Changing a minibinder for a SnoaL-like domain-containing protein

The target is a SnoaL-like domain-containing protein, with this sequence: MGNATITAWCAAGESGDAAAAAVCLAPEVELISPLTAQFRFHGPAAVTDVLASAFEVISDIRFHTQVGEGDTWALFYRGRVKAEELEEAQLLRLNKDGLIREITFFGRPLPALTEVMAGIGPRLLRRQRQPILARIVGLATGPLTAMAKSGEKRILPRADPARKRDTQR

The starting minibinder has this sequence: ESLFKQAKRPHNEHFKLAKKLVKEQSKASGGSDVKKNLREVDEVAGDSFKAAVKRTAREMLKNGEDREEAERLLEEVENL

Structure prediction before any mutation:
Amino acid sequence: MGNATITAWCAAGESGDAAAAAVCLAPEVELISPLTAQFRFHGPAAVTDVLASAFEVISDIRFHTQVGEGDTWALFYRGRVKAEELEEAQLLRLNKDGLIREITFFGRPLPALTEVMAGIGPRLLRRQRQPILARIVGLATGPLTAMAKSGEKRILPRADPARKRDTQR
Amino acid sequence: ESLFKQAKRPHNEHFKLAKKLVKEQSKASGGSDVKKNLREVDEVAGDSFKAAVKRTAREMLKNGEDREEAERLLEEVENL
């Protein structure tokens, strides 16, 4: 059984349309990022800024699995961030009016999430009219992101028992 | 709160993520280089932040942006 809010939400995500996504949000909405436990984003304006920033960073969003009923839904989608493949899940809670009151994001693999963090942060700061801060953060996080991605390519494959002979050359 | 401190906070969040990733990658690969790899992350984090602050502050001065703030950024980064 479909849900009109969930259908609209998935369509907005696949089209990268933050305004369409915002229509699905409750006034009391909170967004819980996979990137920090220190705070939540509260209210439609703040949540929409995060989504708009995310849609500029993550391309080719395609939802492939949805499970749920009533006011609780789990949605799974794939996307790309630069050259990295990303998969995320969202746990959604709807309010009595059928609008989204809570969004919890989960994501993998970690190098792709590092790229997402590096992309969203400066964009969100610019939307908040803090362009000098955005320039500093954007420049500072690039080398860290590159190091994390390098480790995924150089270090981690050495732990793959099937690749031992191929990676020693 | 100064721009320097405001920038340090999200940089520290990203640094923690990158460091955790490198730590787990190093442990999964046998663990012999964990300390060395974490020192490299610490060095990259410090160097990249200093460079980002210096570059931004000098661009602000060149462009005639908030000159007092740019000079404060340069002063704070030199005290790291």

All structures and outcomes here come from computational models of the complex, and none is an experimental measurement.

N37V would impair recognition of the target. True? True, recognition is predicted to be greatly impaired. Asn37, in the binder's second helix, only grazes the target's Ile155, and with valine there the complex can no longer be modelled reliably. Valine is less polar and less suited to a helix, which may matter, but so faint a contact does not explain so large a loss. The starting sequence remains the working design.

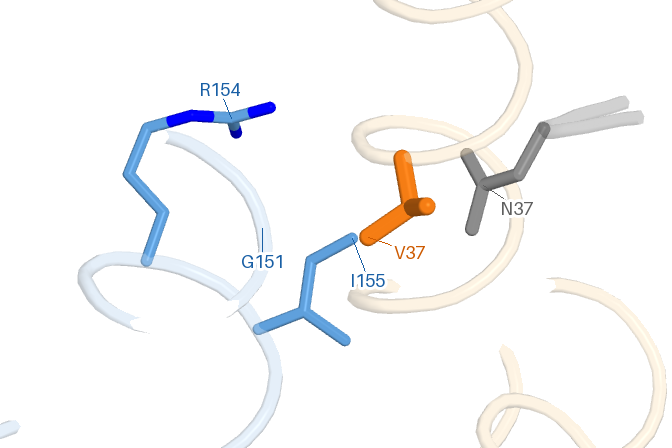
N37V is overlaid on the earlier design's pose near the target's Gly151, Arg154 and Ile155, with the old side chain gray, the new one orange and target residues blue. Here and below, any dashes link polar atoms that lie close in one sampled model; a bond that most other predictions lack is treated as absent in the text.

Is the variant with A7M and A52L predicted to improve on the working design? No, it is a long step backward. Ala7, in the binder's first helix, rests against the target's Ile136, while Ala52, in the second, nestles among the target's Ile136, Leu139 and Ala140. The variant finds no dependable binding position. Both replacements suit a hydrophobic surface but need more room, so crowding is a plausible cause, though this round cannot say at which site. Both changes are dropped.

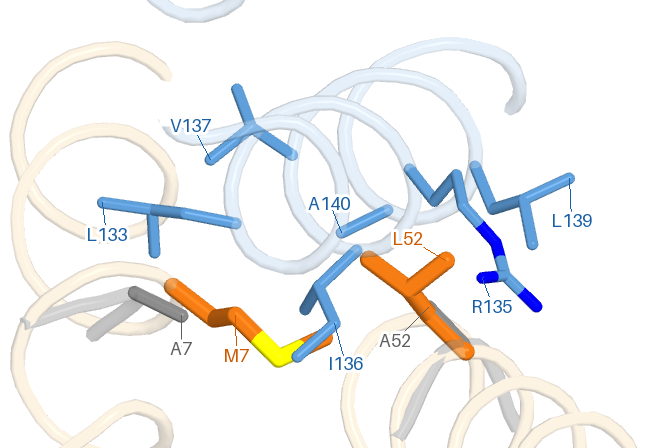
A7M and A52L are overlaid on the earlier pose beside the target's Ile136, Leu139 and Ala140.

How does A52D look for binding? Very poor: predicted binding deteriorates sharply. The binder's Ala52 offers a methyl group to the target's Ile136, Leu139 and Ala140, whereas the aspartate variant has no trustworthy placement. None of those target side chains can pair with a carboxylate, so burying one would probably be costly, quite apart from its extra size. Alanine stays.

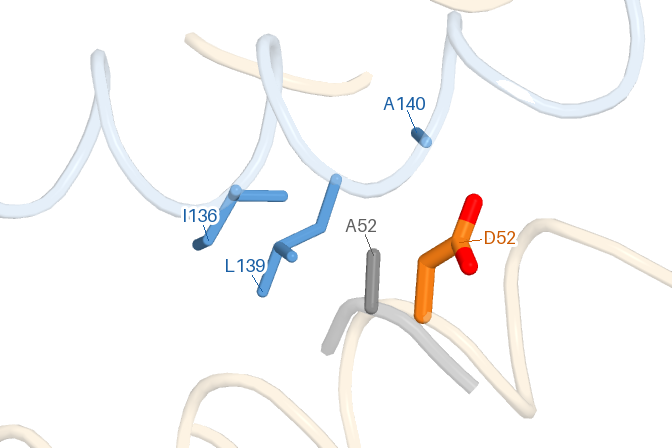
A52D is overlaid on the earlier pose with the target's Ile136, Leu139 and Ala140.

If we introduced P10F, should we expect the binder to improve? Yes, an improvement is expected. Pro10, in the binder's first helix, touches the target's Val137. Phenylalanine keeps that contact and extends to the target's Leu125 and Leu133. The ring probably helps by covering more hydrophobic surface, and removing proline may also steady the helix. Elsewhere, the binder's Glu13 gains a hydrogen bond to the target's Thr36, while the binder's Gln25 loses one to the backbone of the target's Ala148. P10F enters the working design.

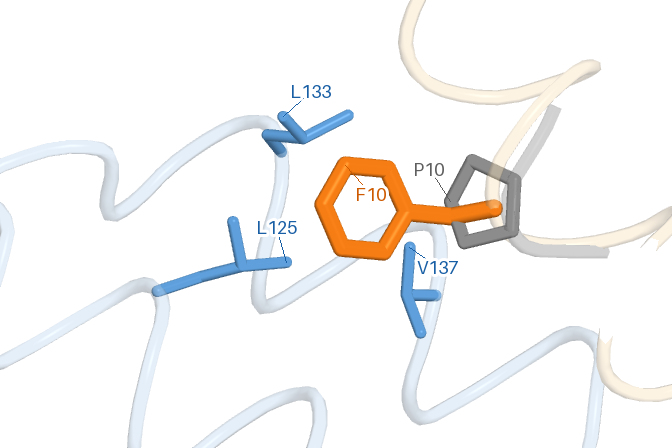
P10F is shown with the target's Leu125, Leu133 and Val137.

What is the verdict on E13Q? Detrimental, according to the prediction. Glu13, in the binder's first helix, hydrogen-bonds to the target's Thr36 and lies against its Gln38. Glutamine loses the bond and only brushes the target's Gln38 and Met117. The two side chains are nearly the same size, which suggests that the charged carboxylate, a stronger hydrogen-bond acceptor, better suits this polar spot. Glutamate is retained.

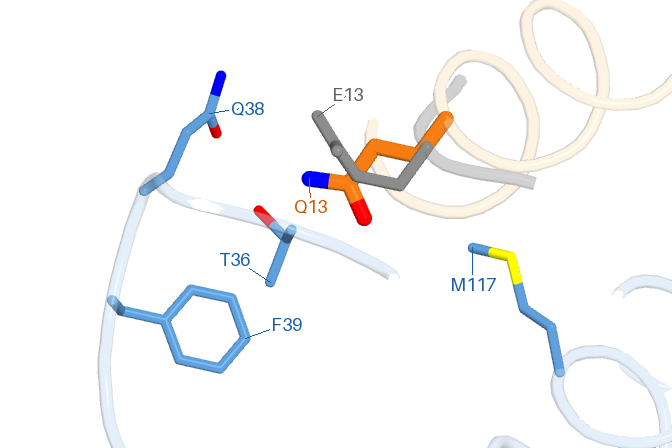
E13Q is shown with the target's Thr36, Gln38, Phe39 and Met117.

Is binding to the target diminished in the A45R variant? No, predicted binding is essentially undiminished. Ala45, in the binder's second helix, contacts the target's Leu144, and arginine does the same. Its hydrocarbon stem may stand in for the methyl group while the charged tip finds no partner on the target. With no clear gain, the change is left out.

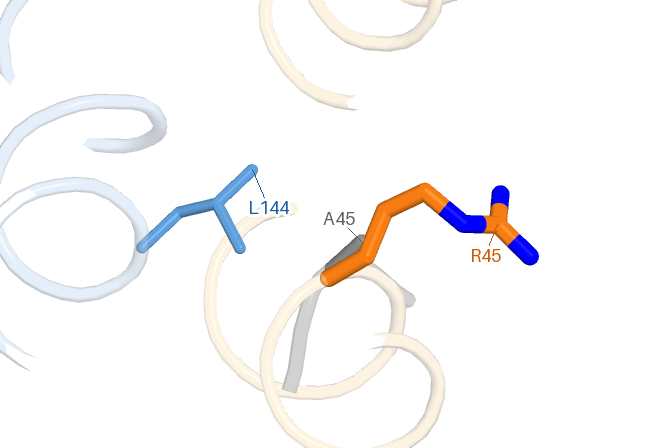
A45R is shown beside the target's Leu144.

A52Q would impair recognition of the target. True? True, the predicted impairment is severe. Replacing the binder's Ala52, seated against the target's Ile136, Leu139 and Ala140, leaves the model unsure where the binder belongs. Glutamine is neutral, so charge cannot be the whole problem at this position. A longer, polar side chain seems ill suited to a close hydrophobic fit. The working design keeps alanine.

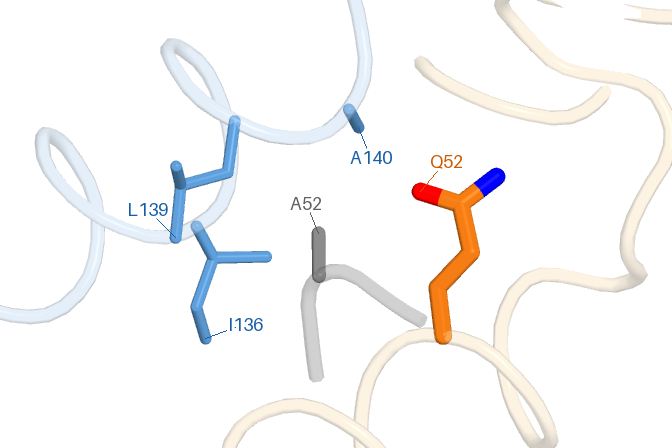
A52Q is overlaid on the earlier pose next to the target's Ile136, Leu139 and Ala140.

Would D33Y together with A52M be a predicted improvement on the working design? No, it would be a major setback. Asp33, in the binder's second helix, has only a glancing contact with the target's Arg158, while the binder's Ala52 holds its place by the target's Ile136, Leu139 and Ala140. No credible complex emerges for the variant. Methionine may be too long despite being hydrophobic, echoing the round with leucine, but the tyrosine could also be responsible. Neither change is kept.

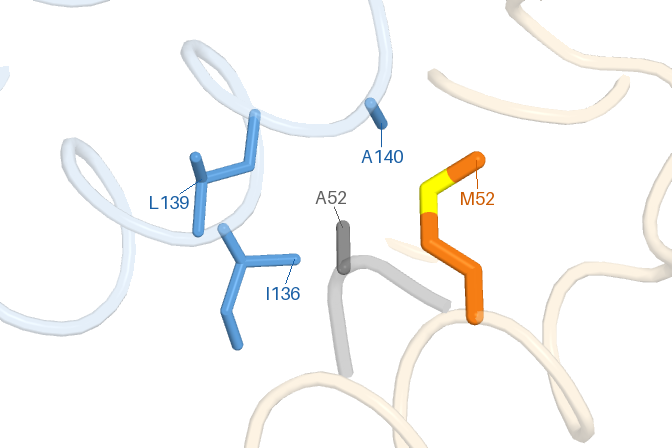
A52M is overlaid on the earlier pose among the target's Ile136, Leu139 and Ala140.

How does V44M look for binding? Unremarkable, with predicted binding about unchanged. Val44, in the binder's second helix, meets the target's Leu144 and Met147, and methionine meets the same residues. This hydrophobic site appears to have room for a longer side chain without rewarding it. Valine stays.

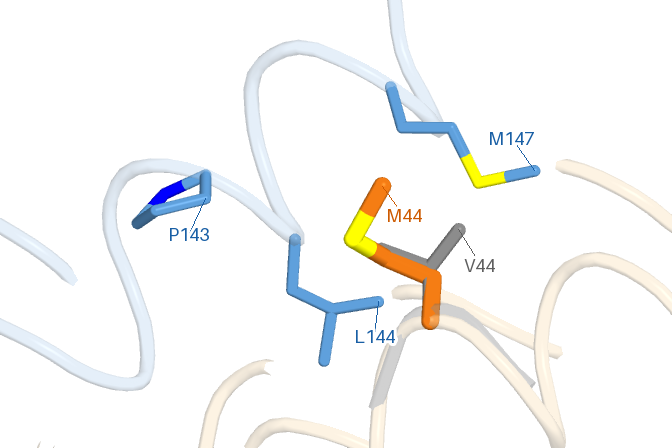
V44M is shown with the target's Pro143, Leu144 and Met147.

If we introduced F15R and D33E, should we expect the binder to improve? Yes, better binding is expected. Phe15, in the binder's first helix, leans on the target's Leu144, which arginine scarcely reaches. At binder position 33, glutamate is as marginally in touch with the target's Arg158 as aspartate was. The binder's Gln25 regains its hydrogen bond to the backbone of the target's Ala148. The contacts of the changed residues do not explain the gain, and neither can be credited alone. Both join the working design.

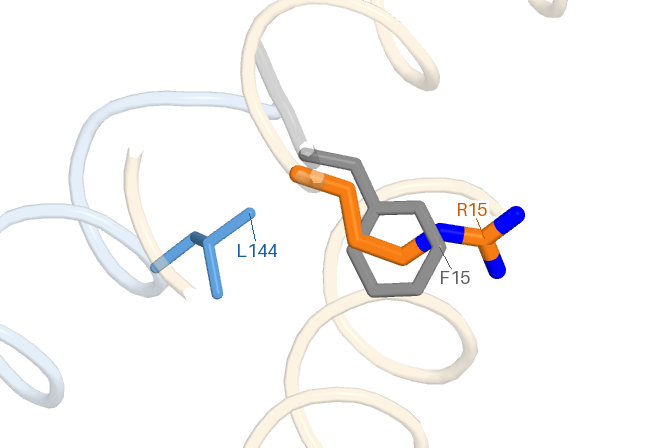
F15R is shown near the target's Leu144.

What is the verdict on E13W with L21W? Strongly detrimental to predicted binding. At binder position 13, tryptophan lies against the target's Thr36, Phe39 and Met117 but gives up glutamate's hydrogen bond to Thr36. Leu21, further along the same helix, contacts the target's Leu110, Pro111, Ala148 and Lys149, and tryptophan keeps all but Lys149. The binder's Gln25 loses its bond to the target's Ala148 backbone, and the binder's Lys36 comes close to the target's Arg158, a like charge. The bulky rings may displace the binder, although their effects cannot be separated. Both are discarded.

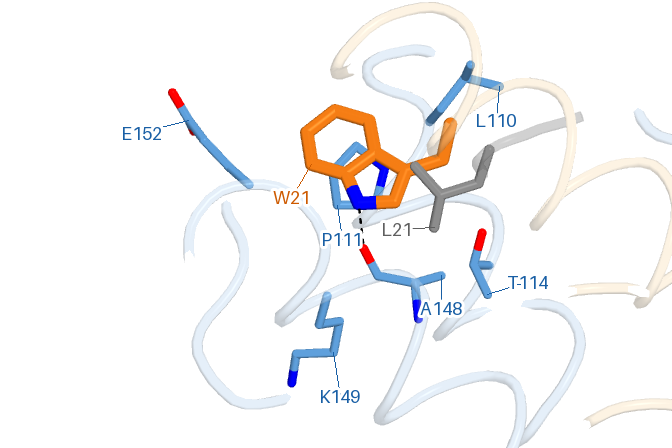
L21W is shown with the target's Leu110, Pro111, Ala148 and Lys149.

Is binding to the target diminished in the variant with A18V and K54R? No, it is predicted to hold about level. Ala18, in the binder's first helix, sits against the target's Leu144, while valine only skims the target's Thr114, Leu144 and Ala148. Neither lysine nor arginine at position 54, in the binder's second helix, engages the target consistently. The binder's His14 trades a hydrogen bond to the target's Thr145 for one to the backbone of Thr114, so gains and losses may cancel. The working design takes neither change.

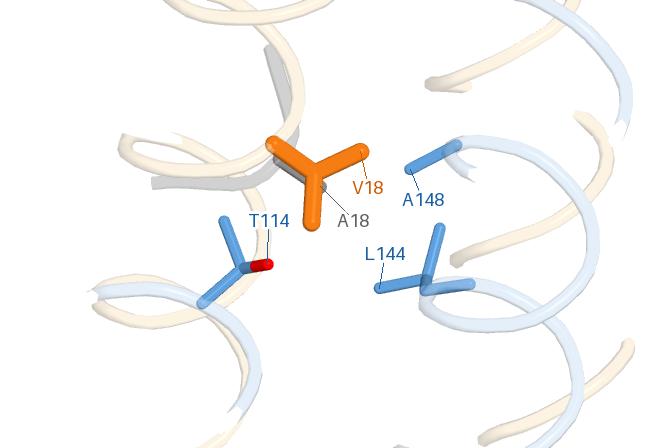
A18V is shown with the target's Thr114, Leu144 and Ala148.

A18V together with L21S would impair recognition of the target. True? Not true; recognition is predicted to improve. The binder's Val18 now rests firmly on the target's Thr114 as well as Leu144. Serine at binder position 21 keeps only the target's Leu110 among leucine's partners. The binder's Glu13 gains a hydrogen bond to the target's Gln38, and the binder's His14 again switches to the target's Thr114 backbone. Since A18V brought no gain alongside K54R, shrinking position 21 may let the helix settle and the valine engage. L21S is not tested alone, however, so the credit belongs to the pair, and both are carried forward.

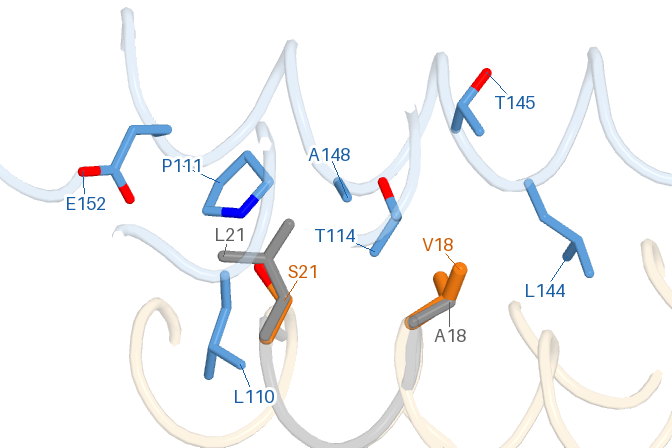
A18V and L21S are shown with the target's Leu110, Pro111, Thr114, Leu144 and Ala148.

Are E24R and A52V together predicted to improve on the working design? No, the two designs are roughly equal. Glu24, in the binder's first helix, is loosely in touch with the target's Leu110 and Leu156, and arginine just reaches Leu110. Valine at binder position 52 preserves alanine's contacts with the target's Ile136, Leu139 and Ala140, though the binder's Ala7 and Ser48 lose some packing. A compact hydrophobic side chain thus seems tolerable here, unlike the longer or polar ones in earlier variants. Neither change is adopted.

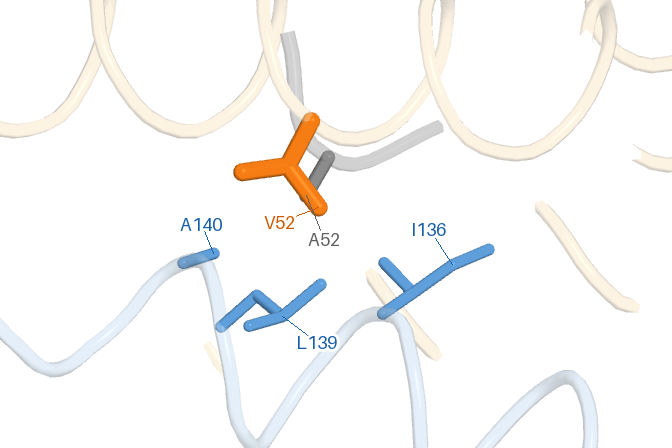
A52V is shown with the target's Ile136, Leu139 and Ala140.

How do F10Y and L73Y look for binding? Very poor, with a steep predicted decline. The binder's Phe10 by now lies on the target's Met117, Gly121 and Val137. Tyrosine keeps these, reaches the target's Phe39, and hydrogen-bonds to the backbone of Met117 and Gly121. In the binder's third helix, Leu73 contacts the target's Ile136, whereas tyrosine moves to Ile132 and Leu133. The binder's Leu3 loses both of those target residues, and the binder's Gln6 loses Leu133. Disturbed hydrophobic packing may outweigh the new hydrogen bonds, but either tyrosine could be the cause. Both are dropped.

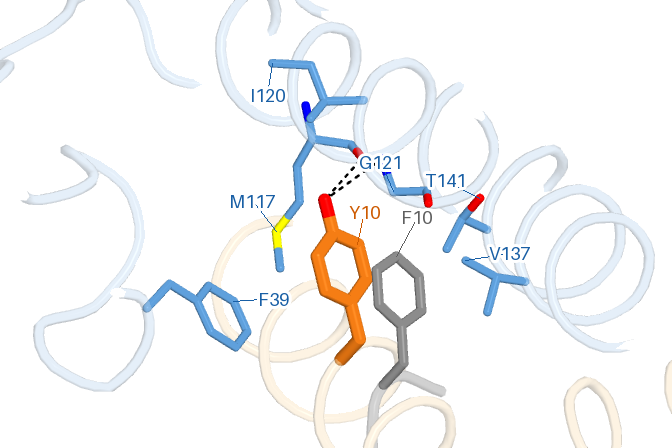
F10Y is shown with the target's Phe39, Met117, Gly121 and Val137.

If we introduced S21T, should we expect the binder to improve? No, expect no meaningful change. The binder's Ser21 touches the target's Leu110, and threonine's extra methyl group extends the contact to Pro111 and Ala148. Leucine reached those residues too, so covering them seems to offer little in itself. Serine stays.

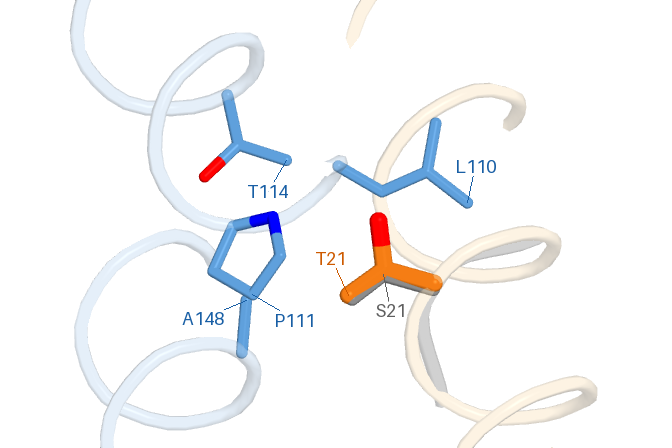
S21T is shown with the target's Leu110, Pro111, Thr114 and Ala148.

The best design overall carries P10F, F15R, A18V, L21S and D33E. Its complex is modelled with confidence, and it is predicted to bind far better than the starting design.

Its sequence is: ESLFKQAKRFHNEHRKLVKKSVKEQSKASGGSEVKKNLREVDEVAGDSFKAAVKRTAREMLKNGEDREEAERLLEEVENL

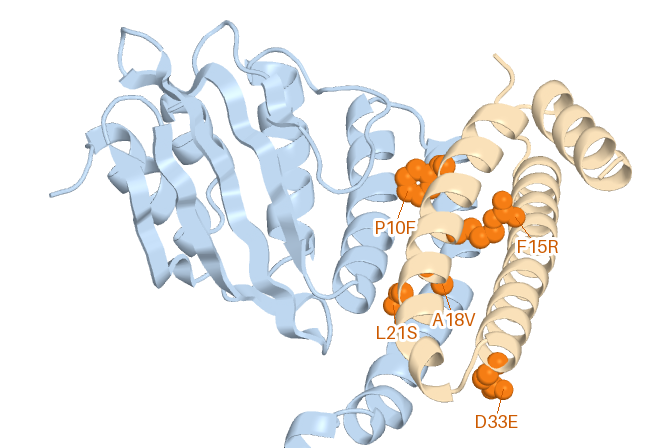
The whole final complex is shown with the target pale blue, the binder pale orange and the side chains that differ from the start as orange spheres.

What does this target want from a binder? The predictions favor close hydrophobic packing against its helices, with side chains sized to each site. In the binder's first helix, that means phenylalanine at position 10, over the target's Met117, Gly121 and Val137, and valine at 18, against the target's Thr114 and Leu144, paired with a small residue at 21. In the second helix, positions 41, 44 and 45 cover the target's surface around Leu144 and Met147, with some latitude at 44 and 45. Position 52 appears much stricter, favoring alanine or at most valine. The binder's Leu3, Ala7, Met60 and Leu73 cover the target's Ile132 and Ile136.

Among polar residues, the predictions favor glutamate over glutamine at binder position 13, facing the target's Thr36 and Gln38. The final model also has hydrogen bonds from the binder's His14, Gln25 and Ser48 to the target's backbone, and salt bridges from the binder's Glu59 and Glu65 to the target's Arg135, though no round changes those residues. Arg15 and Glu33 are favored as a pair, for unclear reasons.

The predictions argue against polar or long side chains at binder position 52, valine in place of Asn37, paired tryptophans at 13 and 21, and paired tyrosines at 10 and 73. They reward a good fit more consistently than added bulk or added contacts.